The binder covers a mostly helical surface of the bacterial crossover junction endodeoxyribonuclease RuvC, where hydrophobic side chains lie among polar and charged ones, bordered by loops and a little strand. The binder is a 118-residue nanobody (VHH). All structures and binding outcomes here are computed predictions, and none comes from an assay.

Target sequence: MPNSRLILGIDPGTALVGWGVVCQQGNKLSLRAVGCIKNTPQMPQSERLLRIYEQTTKILAEYKPDVAAVEKLFFTKNITTGMSVSQARGVILLTLIQSGIKLAEYGPEQVKLSVCGYGRADKKQVQTMVKRLLGLKEIVKPDDAADALATAICHAQSSILDRVKIKKKN

Starting binder: QVQLVESGGGMVQPGGSLRLSCAASGFTFSIYWMSWVRRAPGKGPEWVSTIFTIGGYTNYADSVKGRFTISRDNAKNTLYLQMNSLKPEDTALYYCAAVDVGRIGQHWGQGTQVTVSS

Predicted starting complex, target first:
């Protein structure tokens, strides 16, 4: 499929794993799909990780994205929350590698810069710009899904620039 | 190579207007998200505005919303910033930037000085 790409964004949150698939065709971005993997508080951690693995595998099989974009982990204030997110993220990364999906990682400042035009944007600004950039009628909910789409948008911009750089002669 | 050349700066009284231009060359202008960034004396860089390639969407810092308008002309490889109702706190060196998300950096021009004083 020349000139078109599917980018999967994934946001491993505390109670939810947000995900979204963005179709990039030249300069145009559109939403292909969006959702969350929901974990219940009563589910043992090992079962939550298995569910994340199974659901991520289904998403990859259904959409067959060209690349998955994931936000880099940085500091957390709650050690229990940070460990849970790290475990979920580890399962997601392993699943991507086992499925042969290329991985791209972005810092939170990069994501905000690409979506809002500056790196210190707040959450509401990110959500508003995700809606606008994807041509949506409503703000994407929940927040984890919107964050996943923001990460996919970040990759979309980077891939446009990489294609231009690749065309330059050495 | 990539070149960004800003112009249109100058001295104006408070309440006045200026239009900045940024001539771009050495890259495919139409696919880059473009920004204006300013640096006031003794301060670090402050983002002002970004214009996206998608649908002409724009975003602005709160301090300039309603007063500044970013625009681009892809046929002329030129980025603009229309600045109205200027205030002394808008005094700064204004830079044009091509957003390079993949490198956590932007290509910058030389800047054009805007000075707002009586």

Numbering runs sequentially along each chain, not by an antibody scheme. In the starting design, CDR1 lies against target S114, Q157, I160, L161 and V164. CDR2 covers target V115 to G117, M129, R132 and L133, and reaches N27 and L29. CDR3 meets target Q110, L113, S114, Q157 and K165. Each mutant is made from, and compared with, the current lead, initially this design.

## Mutant 1: T50→Q

The thing to know about T50→Q is that it weakens the predicted interaction. In CDR2, T50 rests on target G117 and hydrogen-bonds to its backbone. With glutamine, the binder cannot be placed reliably. The longer side chain may not fit so close to the target's main chain.

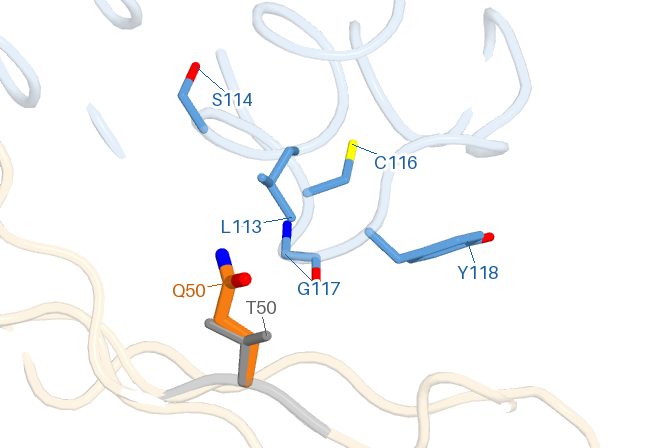
T50→Q, overlaid on the earlier pose near target C116, G117 and Y118, with the old side chain gray, the new one orange and target residues blue. Here and below, any dashes link polar atoms that lie close in one sampled model; the text counts only contacts that most of the models share.

## Mutant 2: T53→Y

T53→Y: a worse predicted binder. T53 in CDR2 only grazes target N27, and the mutant's placement is uncertain. With so little contact to lose, the contacts do not explain the result.

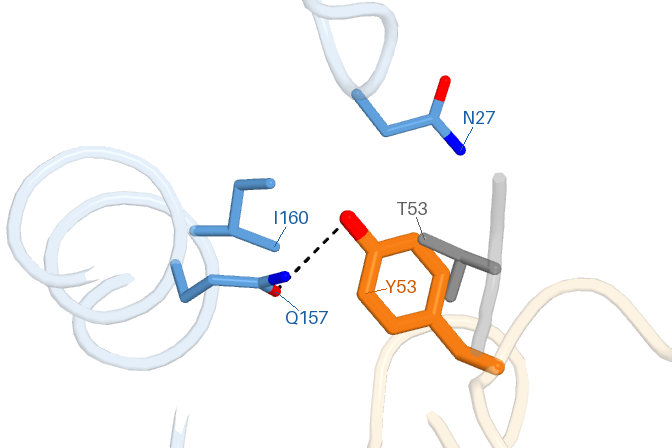
T53→Y with target N27, Q157 and I160.

## Mutant 3: T50→L

In modelled binding, the T50→L mutant underperforms the current lead. Leucine cannot make threonine's hydrogen bond to target G117, and no dependable pose emerges. Since both a polar and a nonpolar replacement fare worse, this site probably needs a small side chain, perhaps with a hydroxyl.

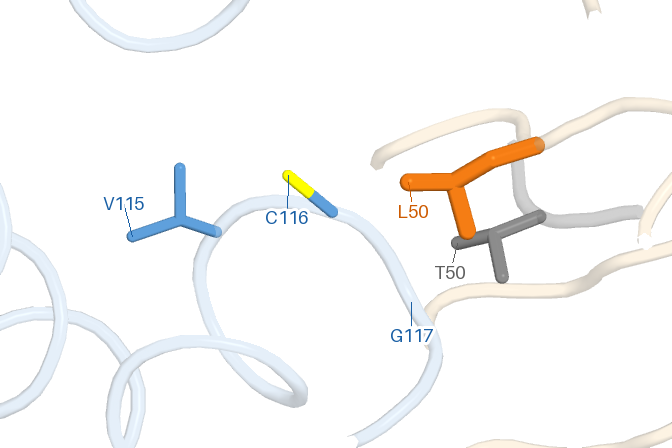
T50→L with target V115, C116 and G117.

## Mutant 4: V99→K

Following V99→K, the complex shows impaired predicted binding. V99 in CDR3 makes a hydrophobic contact with target L113. The mutant has no trustworthy pose, but a long, charged lysine is plausibly a poor partner for that leucine.

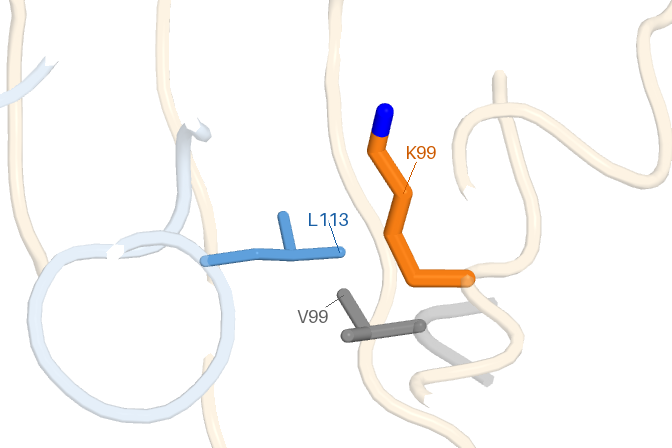
V99→K with target L113.

## Mutant 5: S30→R

With S30→R, the binder is computed to underperform the current lead. S30 in CDR1 has no consistent target contact, and the mutant's binding mode is unresolved, so the contacts offer no reason.

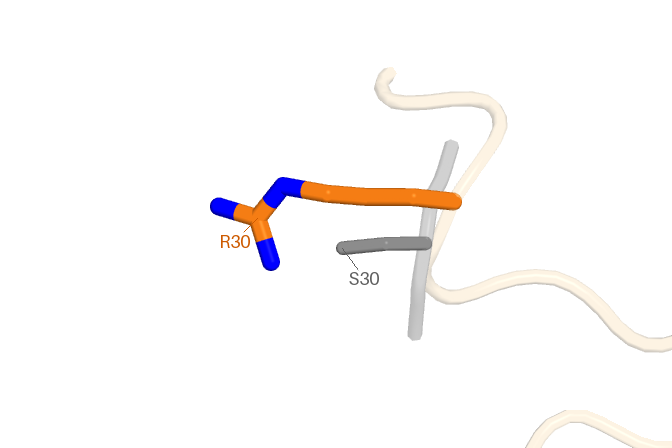
S30→R, with no target residue close enough to draw.

## Mutant 6: Y32→P

Y32→P is unfavorable for predicted binding. Y32 in CDR1 lies against target L161, whereas the proline mutant settles into no clear pose. Losing the aromatic ring, restricting the loop's backbone, or both could be responsible.

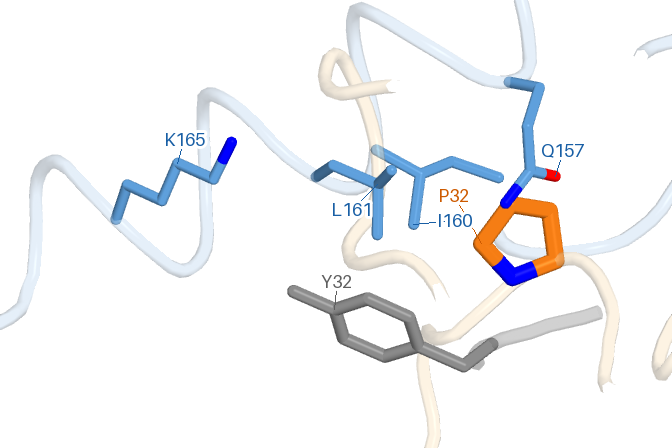
Y32→P, overlaid on the earlier pose, with target Q157, I160, L161 and K165.

## Mutant 7: G102→R

G102→R strengthens the modelled interaction and is carried forward. G102 in CDR3 only brushes target Q110 and S158. Arginine lies along target S158 and L161, hydrogen-bonds to the L161 backbone and forms a salt bridge with D162. Elsewhere, binder T28 gains contact with target V164, while binder D100 loses its salt bridge to target K165. The added packing and new charge pair appear to outweigh that loss.

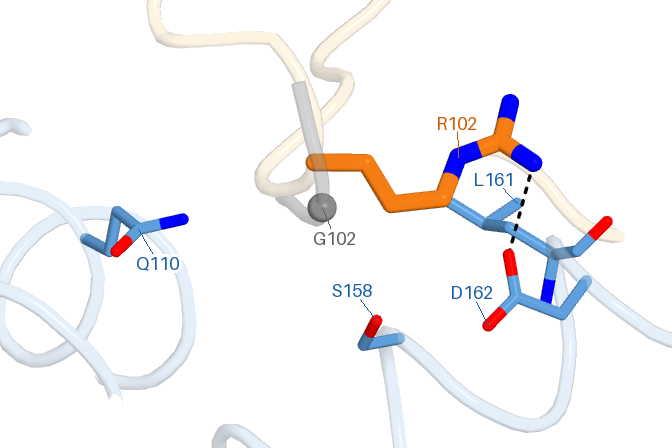
G102→R with target Q110, S158, L161 and D162.

## Mutant 8: Y57→V

Y57→V: a far better predicted binder, and now the current lead. Y57 in CDR2 contacts target R132 and L133 and hydrogen-bonds to the R132 backbone. Valine keeps both packing contacts without the bond, and binder T28 loses its contact with target V164. These changes do not explain so large a gain, though a compact, β-branched residue may suit the local backbone better.

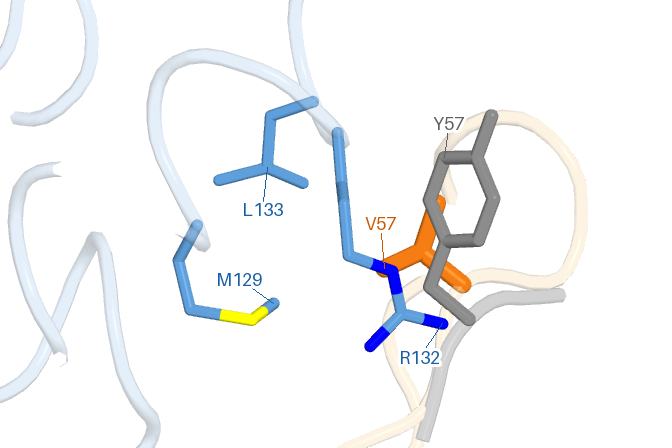
Y57→V with target M129, R132 and L133.

## Mutant 9: I54→L

The I54→L mutant's expected binding falls short of the current lead's. I54 in CDR2 sits against target L29 and L133. Leucine keeps both and adds target N27, so touching more residues is not enough. Isoleucine's shape may fit this hydrophobic patch more closely.

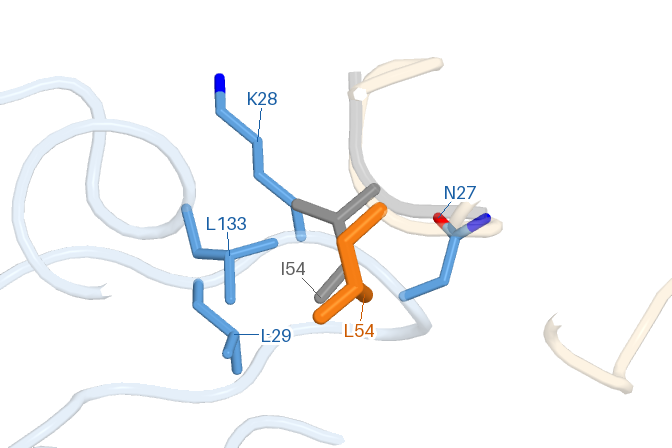
I54→L with target N27, K28, L29 and L133.

## Mutant 10: F27→Y

Following F27→Y, computed binding is impaired. F27 in CDR1 makes glancing contact with target I166, and tyrosine holds no steady contact. So small a change at the interface leaves the decline largely unexplained.

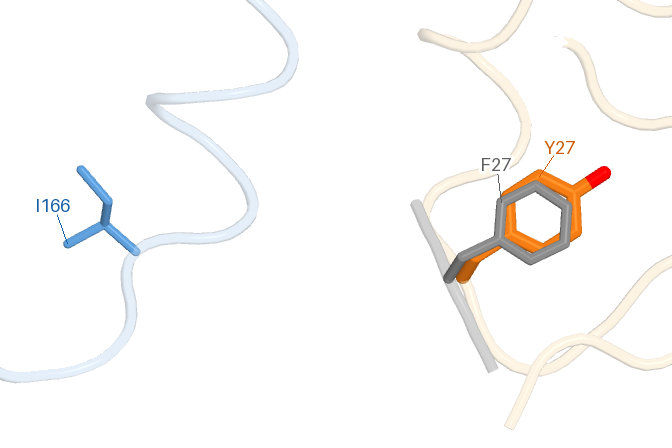
F27→Y with target I166.

## Mutant 11: R102→H

On assessment, R102→H underperforms the current lead in predicted binding. Arginine packs against target S158 and L161 and pairs with D162, despite the nearby positive charge of target K165. Histidine instead hydrogen-bonds to S158 and D162, and binder V101 loses contact with target Q157. A shorter, mostly neutral side chain seems unable to replace arginine's reach and charge.

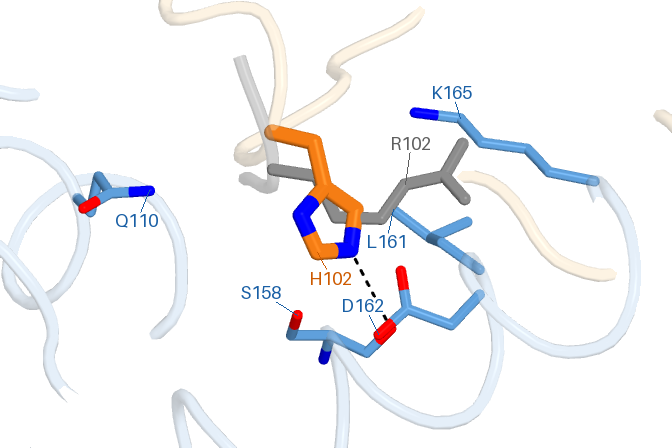
R102→H with target S158, L161, D162 and K165.

## Mutant 12: G55→R

G55→R is favorable for modelled binding and joins the current lead. G55 in CDR2 has no lasting target contact. Arginine hydrogen-bonds to the backbones of target L29 and L133 and rests on L134 and G135, while binder D100 gains contact with target L161. The benefit probably comes from a long side chain bringing hydrogen-bond donors to exposed carbonyls, which requires no acidic partner.

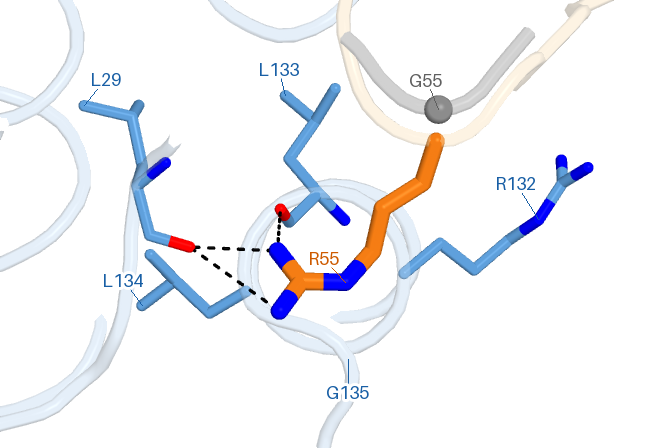
G55→R with target L29, L133, L134 and G135.

## Mutant 13: D100→H

The main point about D100→H is that it greatly weakens the predicted interaction. Either residue at this CDR3 position touches target L161. However, binder R102 loses both its packing and its backbone hydrogen bond to L161, while binder I54 gains contact with target Q157. The cost may be indirect, with aspartate helping to position the nearby arginine.

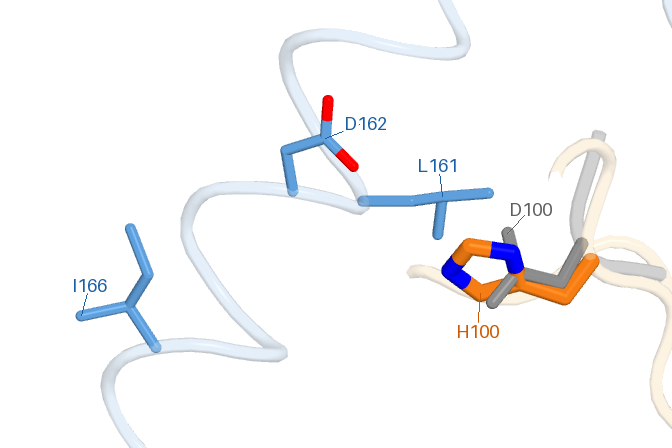
D100→H with target L161, D162 and I166.

## Mutant 14: I54→N

I54→N: a worse binder, by prediction. Asparagine hydrogen-bonds to the backbones of target L29 and L133 and still packs against L29, but gives up isoleucine's packing against L133. Binder W33 also gains a hydrogen bond to target Q157. Together with the leucine result, this suggests that a particular hydrophobic shape matters more here than added hydrogen bonds.

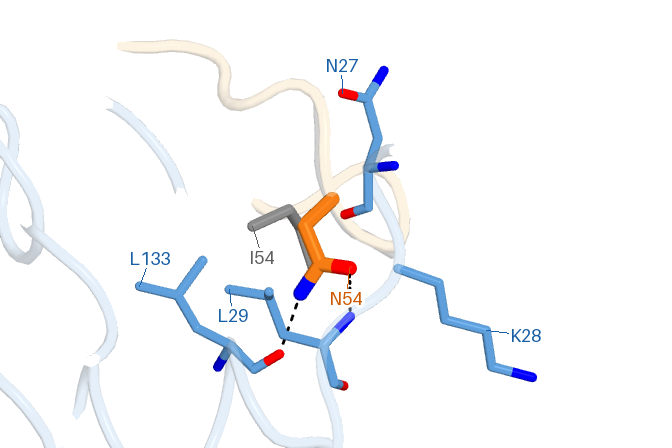
I54→N with target N27, K28, L29 and L133.

## Mutant 15: W33→P

The W33→P mutant outperforms the current lead in computed binding and replaces it. W33 in CDR1 lies against target S114 and Q157, while proline scarcely reaches Q157. CDR2 gains contacts, however: binder I54 with target Q157, binder R55 with target L133, and binder V57 with target M129. Removing the bulky indole may let that loop settle closer.

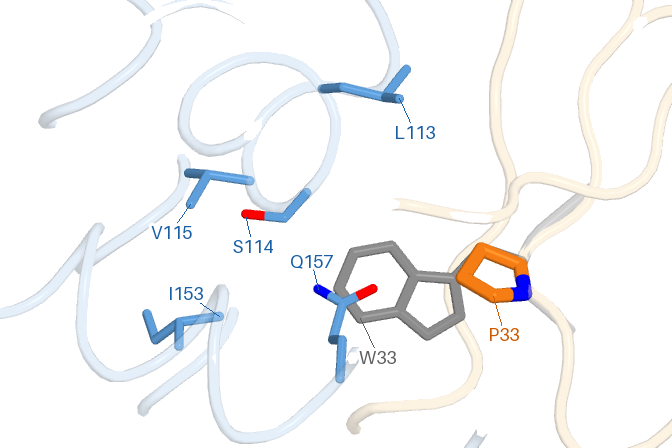
W33→P with target S114, V115, I153 and Q157.

## Mutant 16: F52→T

Following F52→T, the complex shows severely impaired predicted binding. F52 in CDR2 spans target V115, C116, M129 and L133, and threonine retains only L133. The small, polar replacement probably leaves much of this hydrophobic patch unfilled.

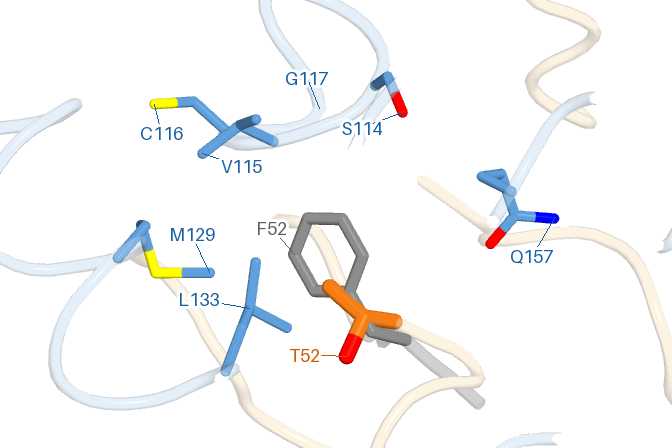
F52→T with target V115, C116, M129 and L133.

## Mutant 17: V101→I

With V101→I, the binder is expected to perform about like the current lead, which stays unchanged. Both residues at this CDR3 position make a backbone hydrogen bond to target Q110 and contact S114 and S158. Isoleucine adds packing against target Y106, Q110 and L113 but gives up Q157. Binder T50 also loses its hydrogen bond to target G117, and binder I104 loses contact with target E109 and Q110. Gains and losses appear to cancel.

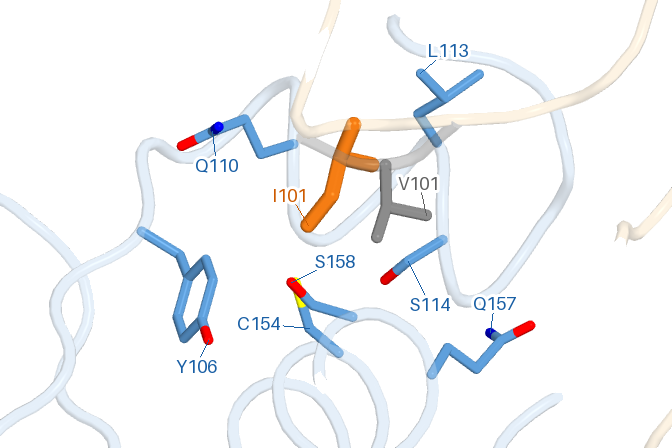
V101→I with target Y106, Q110, L113, S114, Q157 and S158.

## The final design

The best design in the series carries W33→P + G55→R + Y57→V + G102→R. Its predicted binding is far better than the starting design's, and its interface is modelled with confidence.

Final binder: QVQLVESGGGMVQPGGSLRLSCAASGFTFSIYPMSWVRRAPGKGPEWVSTIFTIRGVTNYADSVKGRFTISRDNAKNTLYLQMNSLKPEDTALYYCAAVDVRRIGQHWGQGTQVTVSS

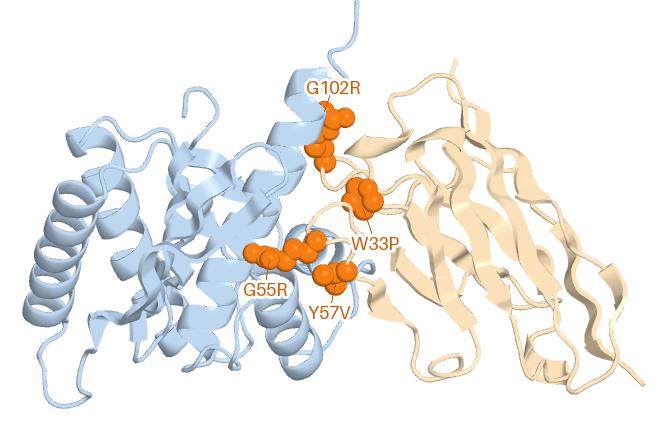
The whole final complex, with the target pale blue, the binder pale orange and the side chains that differ from the start as orange spheres.

## What this target wants

In CDR2, the predictions favor well-fitted hydrophobic side chains: aromatic F52 over target V115, C116, M129 and L133, I54 against target L29 and L133, and compact V57 beside target R132. Around them, the binder hydrogen-bonds to the target's backbone, through small T50 at G117 and long R55 at L29, L133 and L134. Binder W47 and N59 add similar bonds, though neither is varied here.

In CDR3, the predictions favor a long, positive side chain at 102 to pair with target D162, aspartate at 100, and valine at 99 against target L113. Valine and isoleucine serve about equally at 101. In CDR1, they favor keeping Y32 against target L161, and proline over tryptophan at 33.

They disfavor larger residues at binder position 50, leucine or asparagine at 54, lysine at 99, proline at 32 and histidine at 102. F27→Y, S30→R and T53→Y also rank worse, so a position with little target contact is not necessarily free to change. The largest predicted penalties come from replacing the ring at 52 with threonine and the aspartate at 100 with histidine.